How do you grip a patch of leucines that has charged side chains all around its rim? A binder has to cover the greasy middle without stranding a polar group away from water. That is the problem posed by this ADF-H domain-containing protein from Rhabditida. Every structure and binding effect here is computed, and none is measured.

Our target: MQQFRFSKSRNTNALILKIDRNDQKLLIDERLEDCTIEEICDELPSQQPRYILISYKLTHSDGRESFPLCLIFYTPSDCCPDVQMLYAGSRNNLVRECQLTRSIEIREVEELTQELLDSKMN

Our starting minibinder: SNEDEEDIREFIAQAIKLLMALARMAQKNSGNKKEREEIKEIVKLLAELLLSIPEDNDEILALLEKYADEEASELVREAIEYVRNN

The two are predicted to dock like this:
């Protein structure tokens, strides 16, 4: 029987979310377990926004390990303006409601790197 | 250490707040049957994310129960059920 857990492994896990433009509800686009950042990038559409929820291992400078949860707002620069407004409005609500301190905005897939995550989540 | 425990509890608290916000976004515009199934899937996935934390399930359950009581939230109670069954 296949386990549907992010599991207790200490690898990267991701949930890629989209907003349906017709009814404006949140949907799961892709679920990636025990993945690489390159695999996450491969799943991102070039002209449509996504929210990306990432759990990954962060090794701090003192050797301590943690597993931060990071919400990434991917808004490609050539996406449709009405879709961009939909994601921007929902993003603002999420930031306010959750008091997010560990969120990242990117406009290009190439911005999503381990170095970016480490710099923002430290 | 105490710093590691506090970091884990902060992570769990933020994950619970995010679960509630994402689930509210998923149920926007109605409680029809398809939307309830999508909400349950989001709850399941976030509960699985919480279980990925290298911490005892009892600690995770205690924090979920605290938020379920404070928020009177069926979403959090569904996450509790999922953690108990997995």
């Amino acid at each position: 029987m296949q386990q549907f857990r992010f599991s207790k492994s200490r690898n990267t896990n991701a949930l890629i979310l989209k907003i349906d433009r017709n009814d404006q509800k949140l949907l799961i686009d892709e679920r990636l377990e025990d993945c690489t950042i390159e695999e996450i990038c491969d799943e991102l559409p070039s002209q449509q926004p996504r929210y990306i929820l990432i759990s990954y291992k962060l090794t701090h400078s003192d050797g301590r390990e943690s597993f931060p949860l990071c919400l990434i707002f991917y808004t490609p620069s050539d996406c449709c303006p009405d879709v961009q407004m939909l994601y921007a409005g929902s993003r603002n609500n999420l930031v306010r409601e959750c008091q997010l301190t560990r969120s990242i905005e990117i406009r290009e897939v190439e911005e999503l790197t381990q170095e970016l995550l480490d710099s923002k989540m430290n | 250490s105490n710093e590691d425990e506090e970091d884990i509890r902060e992570f769990i608290a933020q994950a619970i707040k995010l679960l509630m916000a994402l689930a509210r976004m998923a149920q926007k515009n109605s409680g029809n049957k398809k939307e309830r199934e999508e909400i349950k899937e989001i709850v399941k996935l976030l509960a699985e994310l919480l279980l990925s934390i290298p911490e005892d399930n009892d600690e995770i359950l205690a924090l979920l129960e605290k938020y379920a009581d404070e928020e009177a939230s069926e979403l959090v109670r569904e996450a509790i059920e999922y953690v108990r069954n997995n």

The binder lays its first two helices across the target. Each candidate makes replacements in the best binder so far, which we call the reference.

## Candidate 1: Ala26Gln

When we model Ala26Gln, the complex is destabilized. This first-helix alanine only grazes the target's Lys25 and Leu26. Glutamine may be hard to fit here, but with no reliable pose we cannot tell. We keep the starting design.

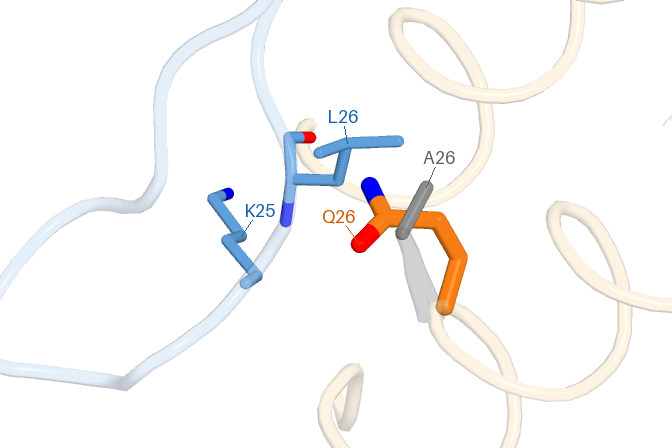
Ala26Gln on the earlier pose, with the old side chain gray, the new one orange and the target's Lys25 and Leu26 blue. Only one of the repeated predictions is pictured each time, with dashes for its possible hydrogen bonds; only those that persist from model to model count as bonds in the text.

## Candidate 2: Phe11Glu

Phe11Glu leaves us with a stronger predicted binder. The first-helix phenylalanine rests on the target's Pro68 and Leu69, while glutamate forms a salt bridge with its Arg102. This spot apparently suits a charge better than a ring. The candidate becomes the reference.

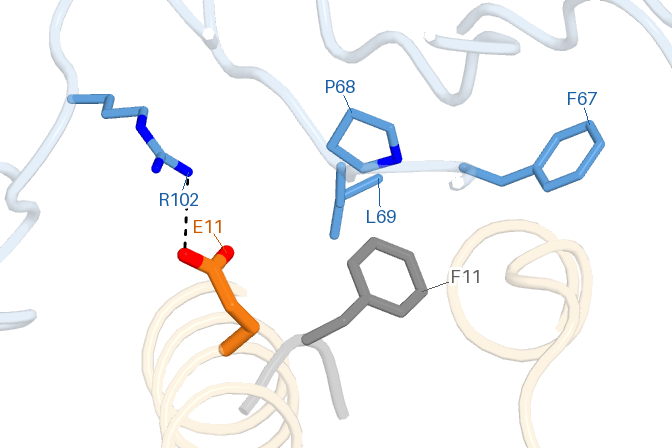
Phe11Glu with the target's Phe67, Pro68, Leu69 and Arg102.

## Candidate 3: Ala21Gly/Met25Gln/Leu50Ile

Ala21Gly/Met25Gln/Leu50Ile disfavors predicted binding. The binder's Met25 lies against the target's Ile19, Leu26 and Leu94, and glutamine keeps only Leu94. A polar group among leucines could be costly, but so could glycine in a helix. Position 50 has no lasting contact either way. The reference stays.

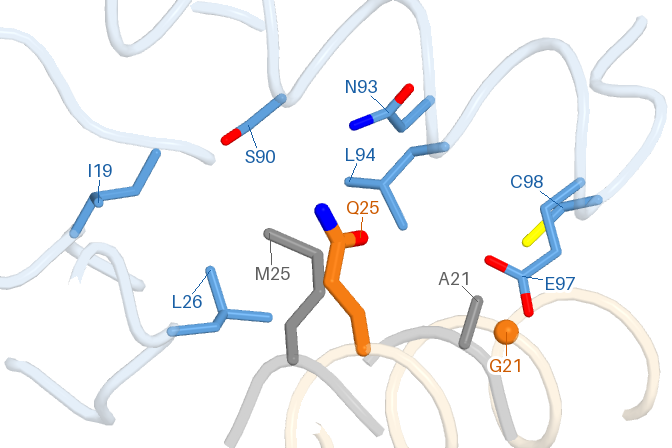
Met25Gln and Ala21Gly with target residues including Ile19, Leu26, Leu94 and Cys98.

## Candidate 4: Lys17Pro

What Lys17Pro does to computed binding is reduce it. Proline sits more snugly against the target's Cys98 than lysine does, so that contact offers no explanation. Proline lacks a backbone NH, however, and probably strains the first helix. We discard it.

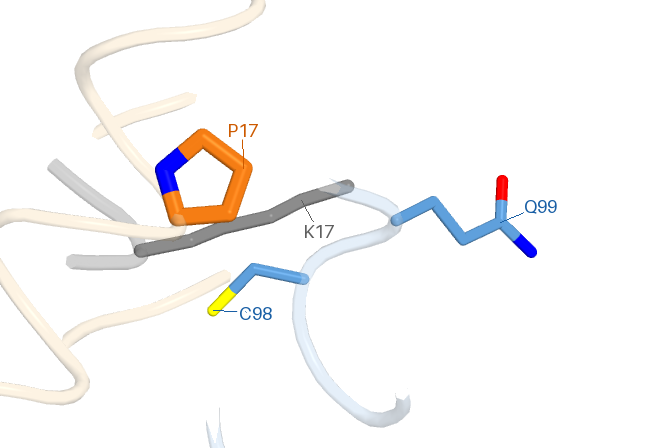
Lys17Pro with the target's Cys98 and Gln99.

## Candidate 5: Leu46Arg

The Leu46Arg variant is expected to bind far less tightly than the reference. This second-helix leucine brushes the target's Leu15 and Leu53. Arginine yields no dependable pose, plausibly because it pushes a bulky charge into greasy surroundings. We keep leucine.

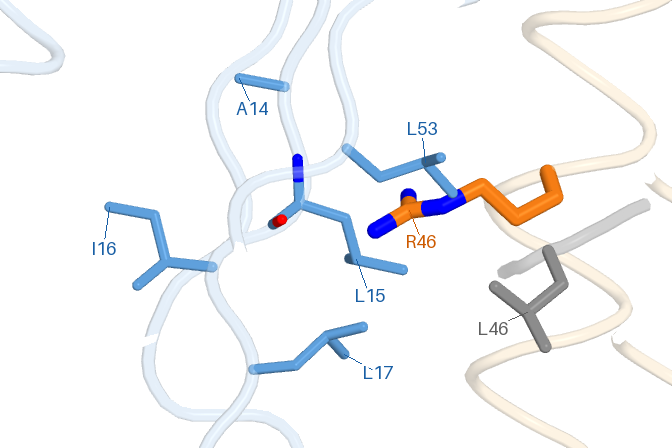
Leu46Arg on the earlier pose, with target residues including Leu15, Leu17 and Leu53.

## Candidate 6: Ala26Gln

When we model Ala26Gln again, now alongside Glu11, the complex is greatly destabilized. Alanine's light touch on the target's Lys25 and Leu26 again gives way to an uncertain pose, leaving no new contacts to interpret. The reference holds.

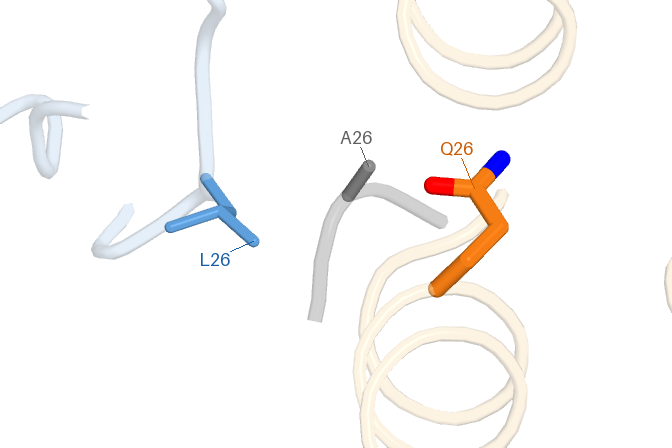
Ala26Gln with the target's Leu26.

## Candidate 7: Arg24Gln/Glu48Gln/Ile53Asp

Arg24Gln/Glu48Gln/Ile53Asp leaves a weaker predicted binder. The glutamines give up salt bridges, from the binder's Arg24 to the target's Glu97 and from the binder's Glu48 to the target's Arg31. Meanwhile, the new aspartate in the binder's loop meets the target's nonpolar Phe67. Any of these could hurt, and we keep none.

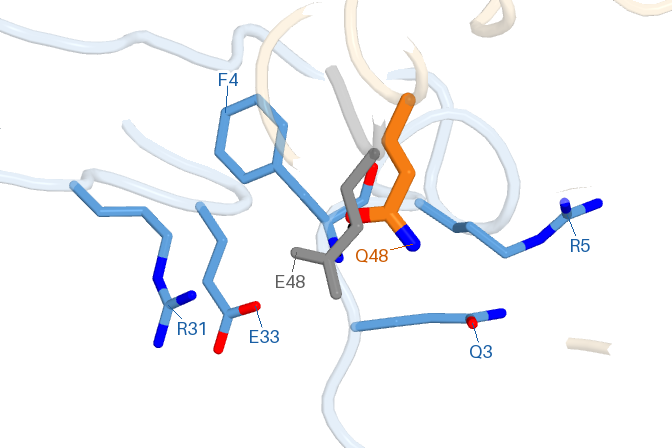
Glu48Gln with target residues including Arg5 and Arg31.

## Candidate 8: Ala21Arg/Leu51Trp/Ser52Asp

Ala21Arg/Leu51Trp/Ser52Asp strongly disfavors binding in the model. The binder's Ala21 skims the target's Leu94, Glu97 and Cys98, its Ser52 skims the target's Asn13 and Ser55, and its Leu51 makes no regular contact. Added bulk or charge may crowd the interface, but no trustworthy pose emerges to show where. The reference stays.

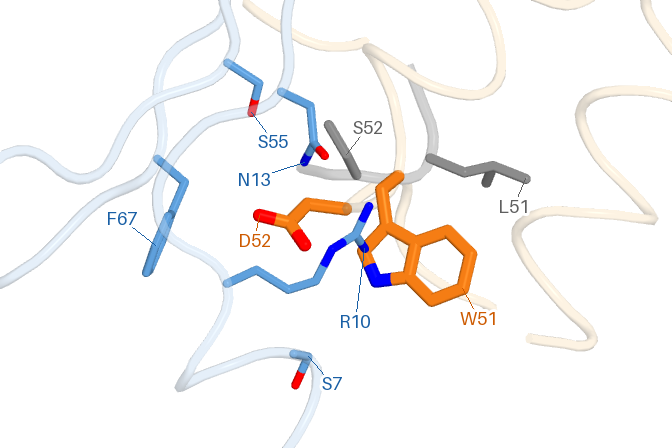
Ser52Asp and Leu51Trp on the earlier pose, with target residues including Asn13, Ser55 and Phe67.

## Candidate 9: Leu18Tyr

What Leu18Tyr does to predicted binding is reduce it sharply. This first-helix leucine nestles against the target's Leu71 and Cys98. With tyrosine the pose is unresolved, perhaps because a rigid ring and its hydroxyl do not fit this nonpolar space. Leucine remains.

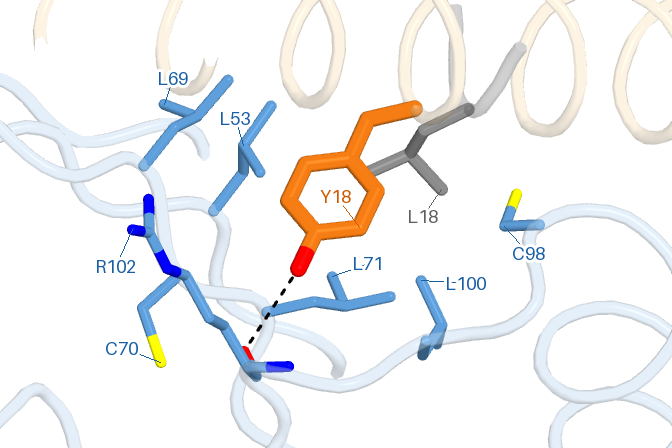
Leu18Tyr with target residues including Leu53, Leu69, Leu71 and Cys98.

## Candidate 10: Met25Phe

The Met25Phe variant should, by prediction, bind far more tightly than the reference. Methionine contacts the target's Ile19, Leu26 and Leu94. Phenylalanine gives up Ile19 and a backbone hydrogen bond to Leu26, but spans Leu26, Ser90 and Leu94. A broad, rigid ring seems to cover this patch better than a flexible chain. This is our new reference.

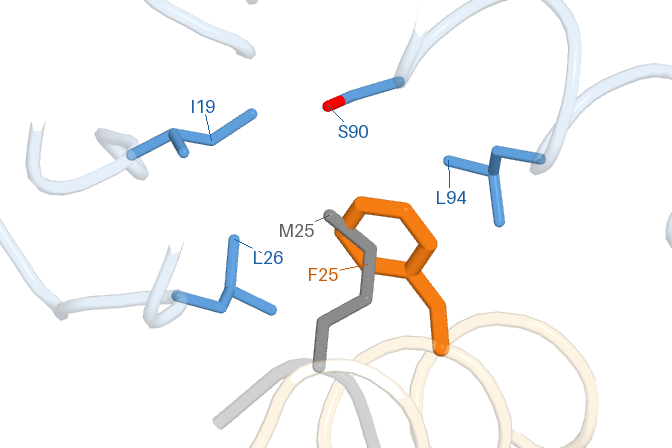
Met25Phe with the target's Ile19, Leu26, Ser90 and Leu94.

## Candidate 11: Ala13Ile/Glu55Pro/Asn85Asp

When we model Ala13Ile/Glu55Pro/Asn85Asp, the complex is heavily destabilized. Binder positions 13 and 85 stay clear of the target. In the binder's loop, Glu55 makes a backbone hydrogen bond to the target's Lys8, which proline loses. That is a plausible cause, though not an isolated one. We drop all three.

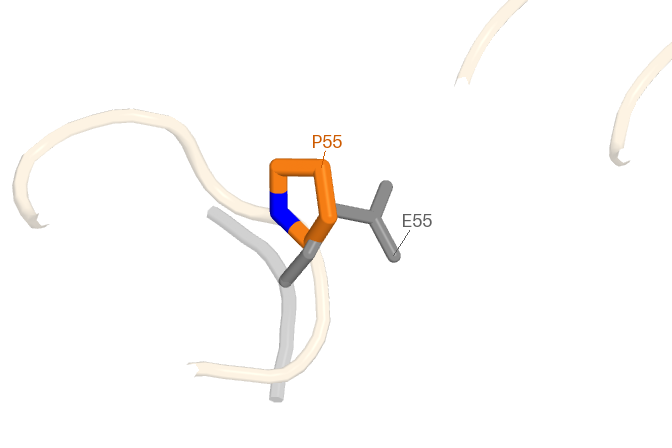
Glu55Pro, with no target residue close enough to draw.

## Candidate 12: Ile53Ala

Ile53Ala leaves a much weaker predicted binder. The backbone of this loop isoleucine hydrogen-bonds to the target's Lys8, whereas alanine rests on the target's Phe67. The pose shifts, and the binder's Asp7 loses its salt bridge to the target's Arg64. Isoleucine's nonpolar bulk may hold the loop in position, so it stays.

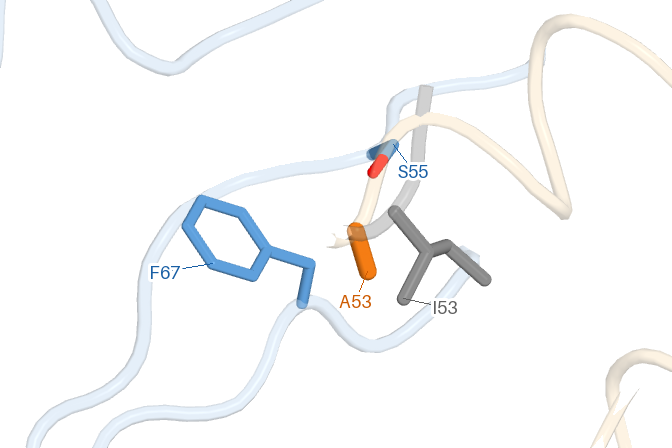
Ile53Ala with the target's Ser55 and Phe67.

## Candidate 13: Ala26Gln/Lys40Leu/Leu45Ala

Ala26Gln/Lys40Leu/Leu45Ala favors predicted binding. Glutamine keeps alanine's packing on the target's Leu26 and adds a hydrogen bond to that residue's backbone. In the second helix, Ala45 meets the target's Leu15, where leucine met its Ile28 and Arg31. Position 40 has no lasting contact.

Remember that Ala26Gln alone lost twice. Phe25 or the smaller residue 45 may now let it fit, although we cannot apportion the credit. All three replacements enter the reference.

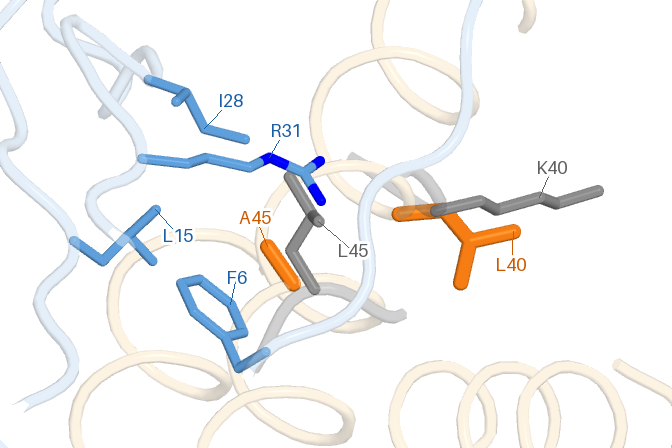
Leu45Ala and Lys40Leu with the target's Phe6, Leu15, Ile28 and Arg31.

## Candidate 14: Asn29Ala

What Asn29Ala does to computed binding is essentially nothing. Alanine gives up the first-helix asparagine's hydrogen bond to the backbone of the target's Gln24, but still touches its Lys25. That bond seems dispensable, or is offset by new contacts elsewhere. The reference keeps Asn29.

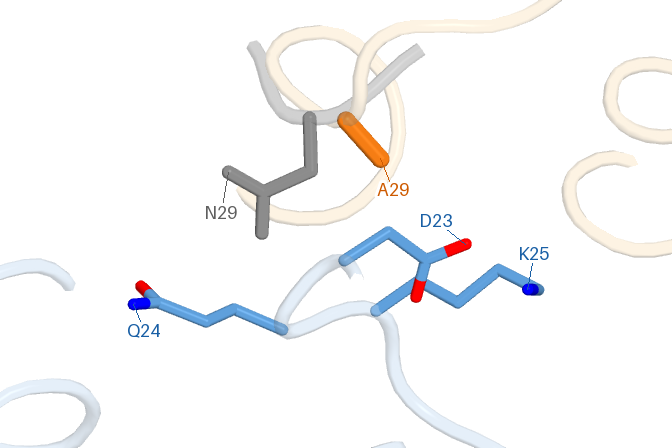
Asn29Ala with the target's Asp23, Gln24 and Lys25.

## Candidate 15: Lys28Arg/Leu46Met/Pro54Ser

The Lys28Arg/Leu46Met/Pro54Ser variant is expected to bind far less tightly than the reference. Arginine preserves lysine's salt bridge to the target's Glu97, and methionine presses closer to the target's Leu53. Serine, though, loses proline's contact with the target's Phe67 and may loosen the binder's loop. That makes it a suspect, without proof. None is kept.

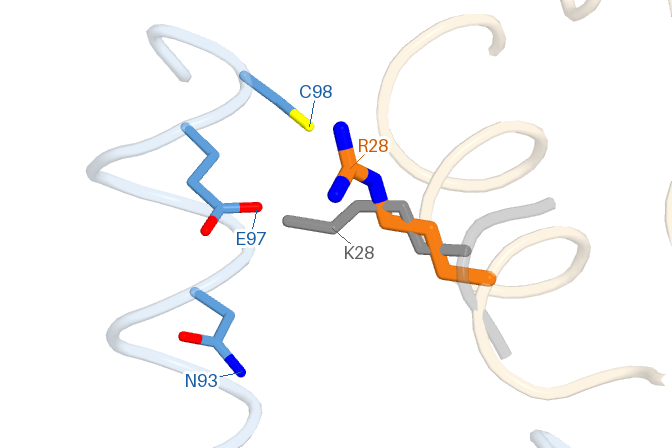
Lys28Arg with the target's Asn93, Glu97 and Cys98.

## Candidate 16: Phe25Asn

When we model Phe25Asn, the complex is severely destabilized. The ring covers the target's Leu26, Ser90, Asn93, Leu94 and Cys98, while asparagine merely brushes its Asn93 and Glu97. Together with methionine and glutamine earlier, this suggests that the position rewards nonpolar surface. Phenylalanine stays.

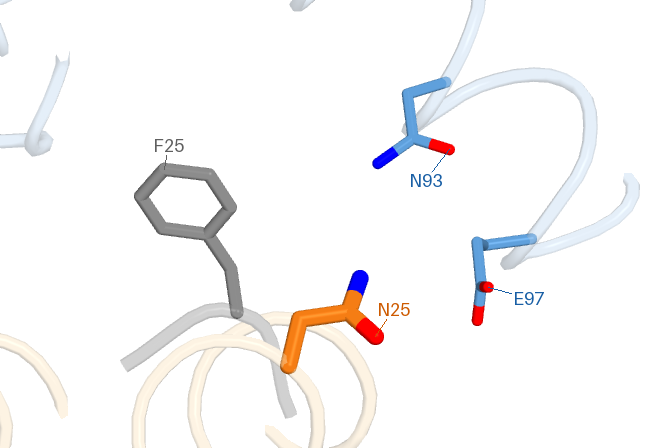
Phe25Asn, with the old binder laid onto the new pose, beside the target's Asn93 and Glu97.

## Candidate 17: Gln26Glu

Gln26Glu leaves a far weaker binder in the prediction. Glutamate still lies against the target's Leu26, but the hydrogen bond to its backbone disappears. The two side chains are similar in shape, so the likely cost is trading an amide donor for a charge that cannot donate. We keep glutamine.

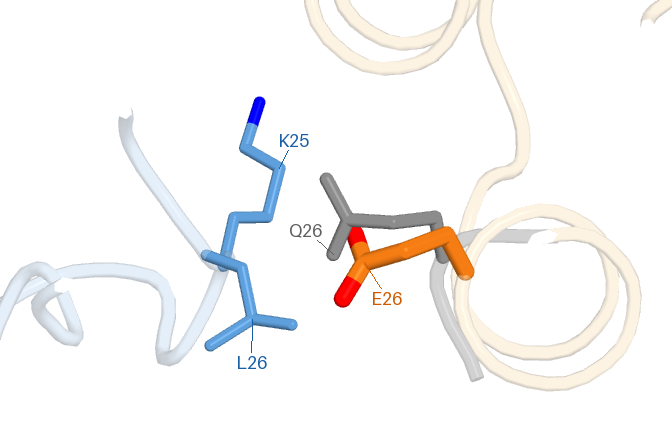
Gln26Glu with the target's Lys25 and Leu26.

## Candidate 18: Asn32Gly/Lys33Ser/Ile60Ala

Asn32Gly/Lys33Ser/Ile60Ala strongly disfavors modeled binding. Binder positions 32 and 33 have no sustained target contact, and Ile60, in the third helix, loses only a glancing touch on the target's Lys8. These contacts do not explain so large a drop, which may involve the binder's own fold. The reference stands.

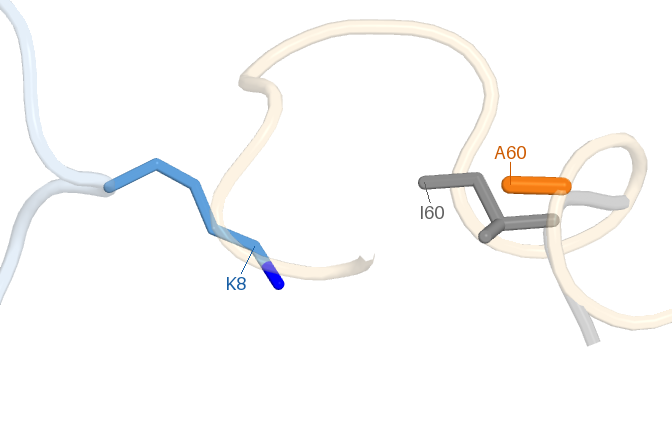
Ile60Ala with the target's Lys8.

## What this target wants

Our best design is candidate 13, carrying Phe11Glu/Met25Phe/Ala26Gln/Lys40Leu/Leu45Ala. It has a confidently modeled interface and is predicted to bind far better than the start.

Its sequence: SNEDEEDIREEIAQAIKLLMALARFQQKNSGNKKEREEILEIVKALAELLLSIPEDNDEILALLEKYADEEASELVREAIEYVRNN

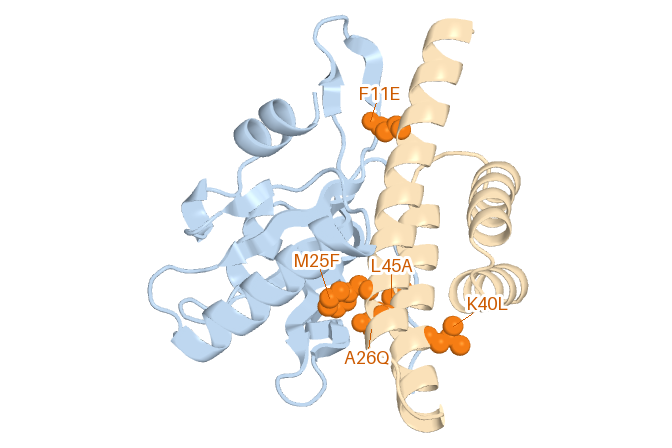
The final complex, with the target pale blue, the binder pale orange and the replaced side chains as orange spheres.

The predictions favor a nonpolar center on the binder's first helix: leucine at 18 against the target's Leu53, Leu69 and Leu71, and an aromatic ring at 25 across its Leu26 and Leu94. Binder leucines 22 and 49 extend that surface, though neither is varied here.

Around the center, they favor well-matched polar groups. The binder's Glu11 ends up hydrogen-bonded to the target's Ser66 and Phe67 backbone. Position 26 prefers a neutral amide to an acid, but glutamine helps only as part of a design with Phe25, Leu40 and Ala45. Salt bridges join the binder's Asp7, Lys28 and Glu48 to the target's Arg64, Glu97 and Arg31, respectively, and the binder's loop around Ile53 holds the target's Lys8 through its backbone.

The predictions argue against proline at binder position 17, tyrosine at 18, a small polar residue at 25, arginine at 46 and trimming the isoleucine at 53.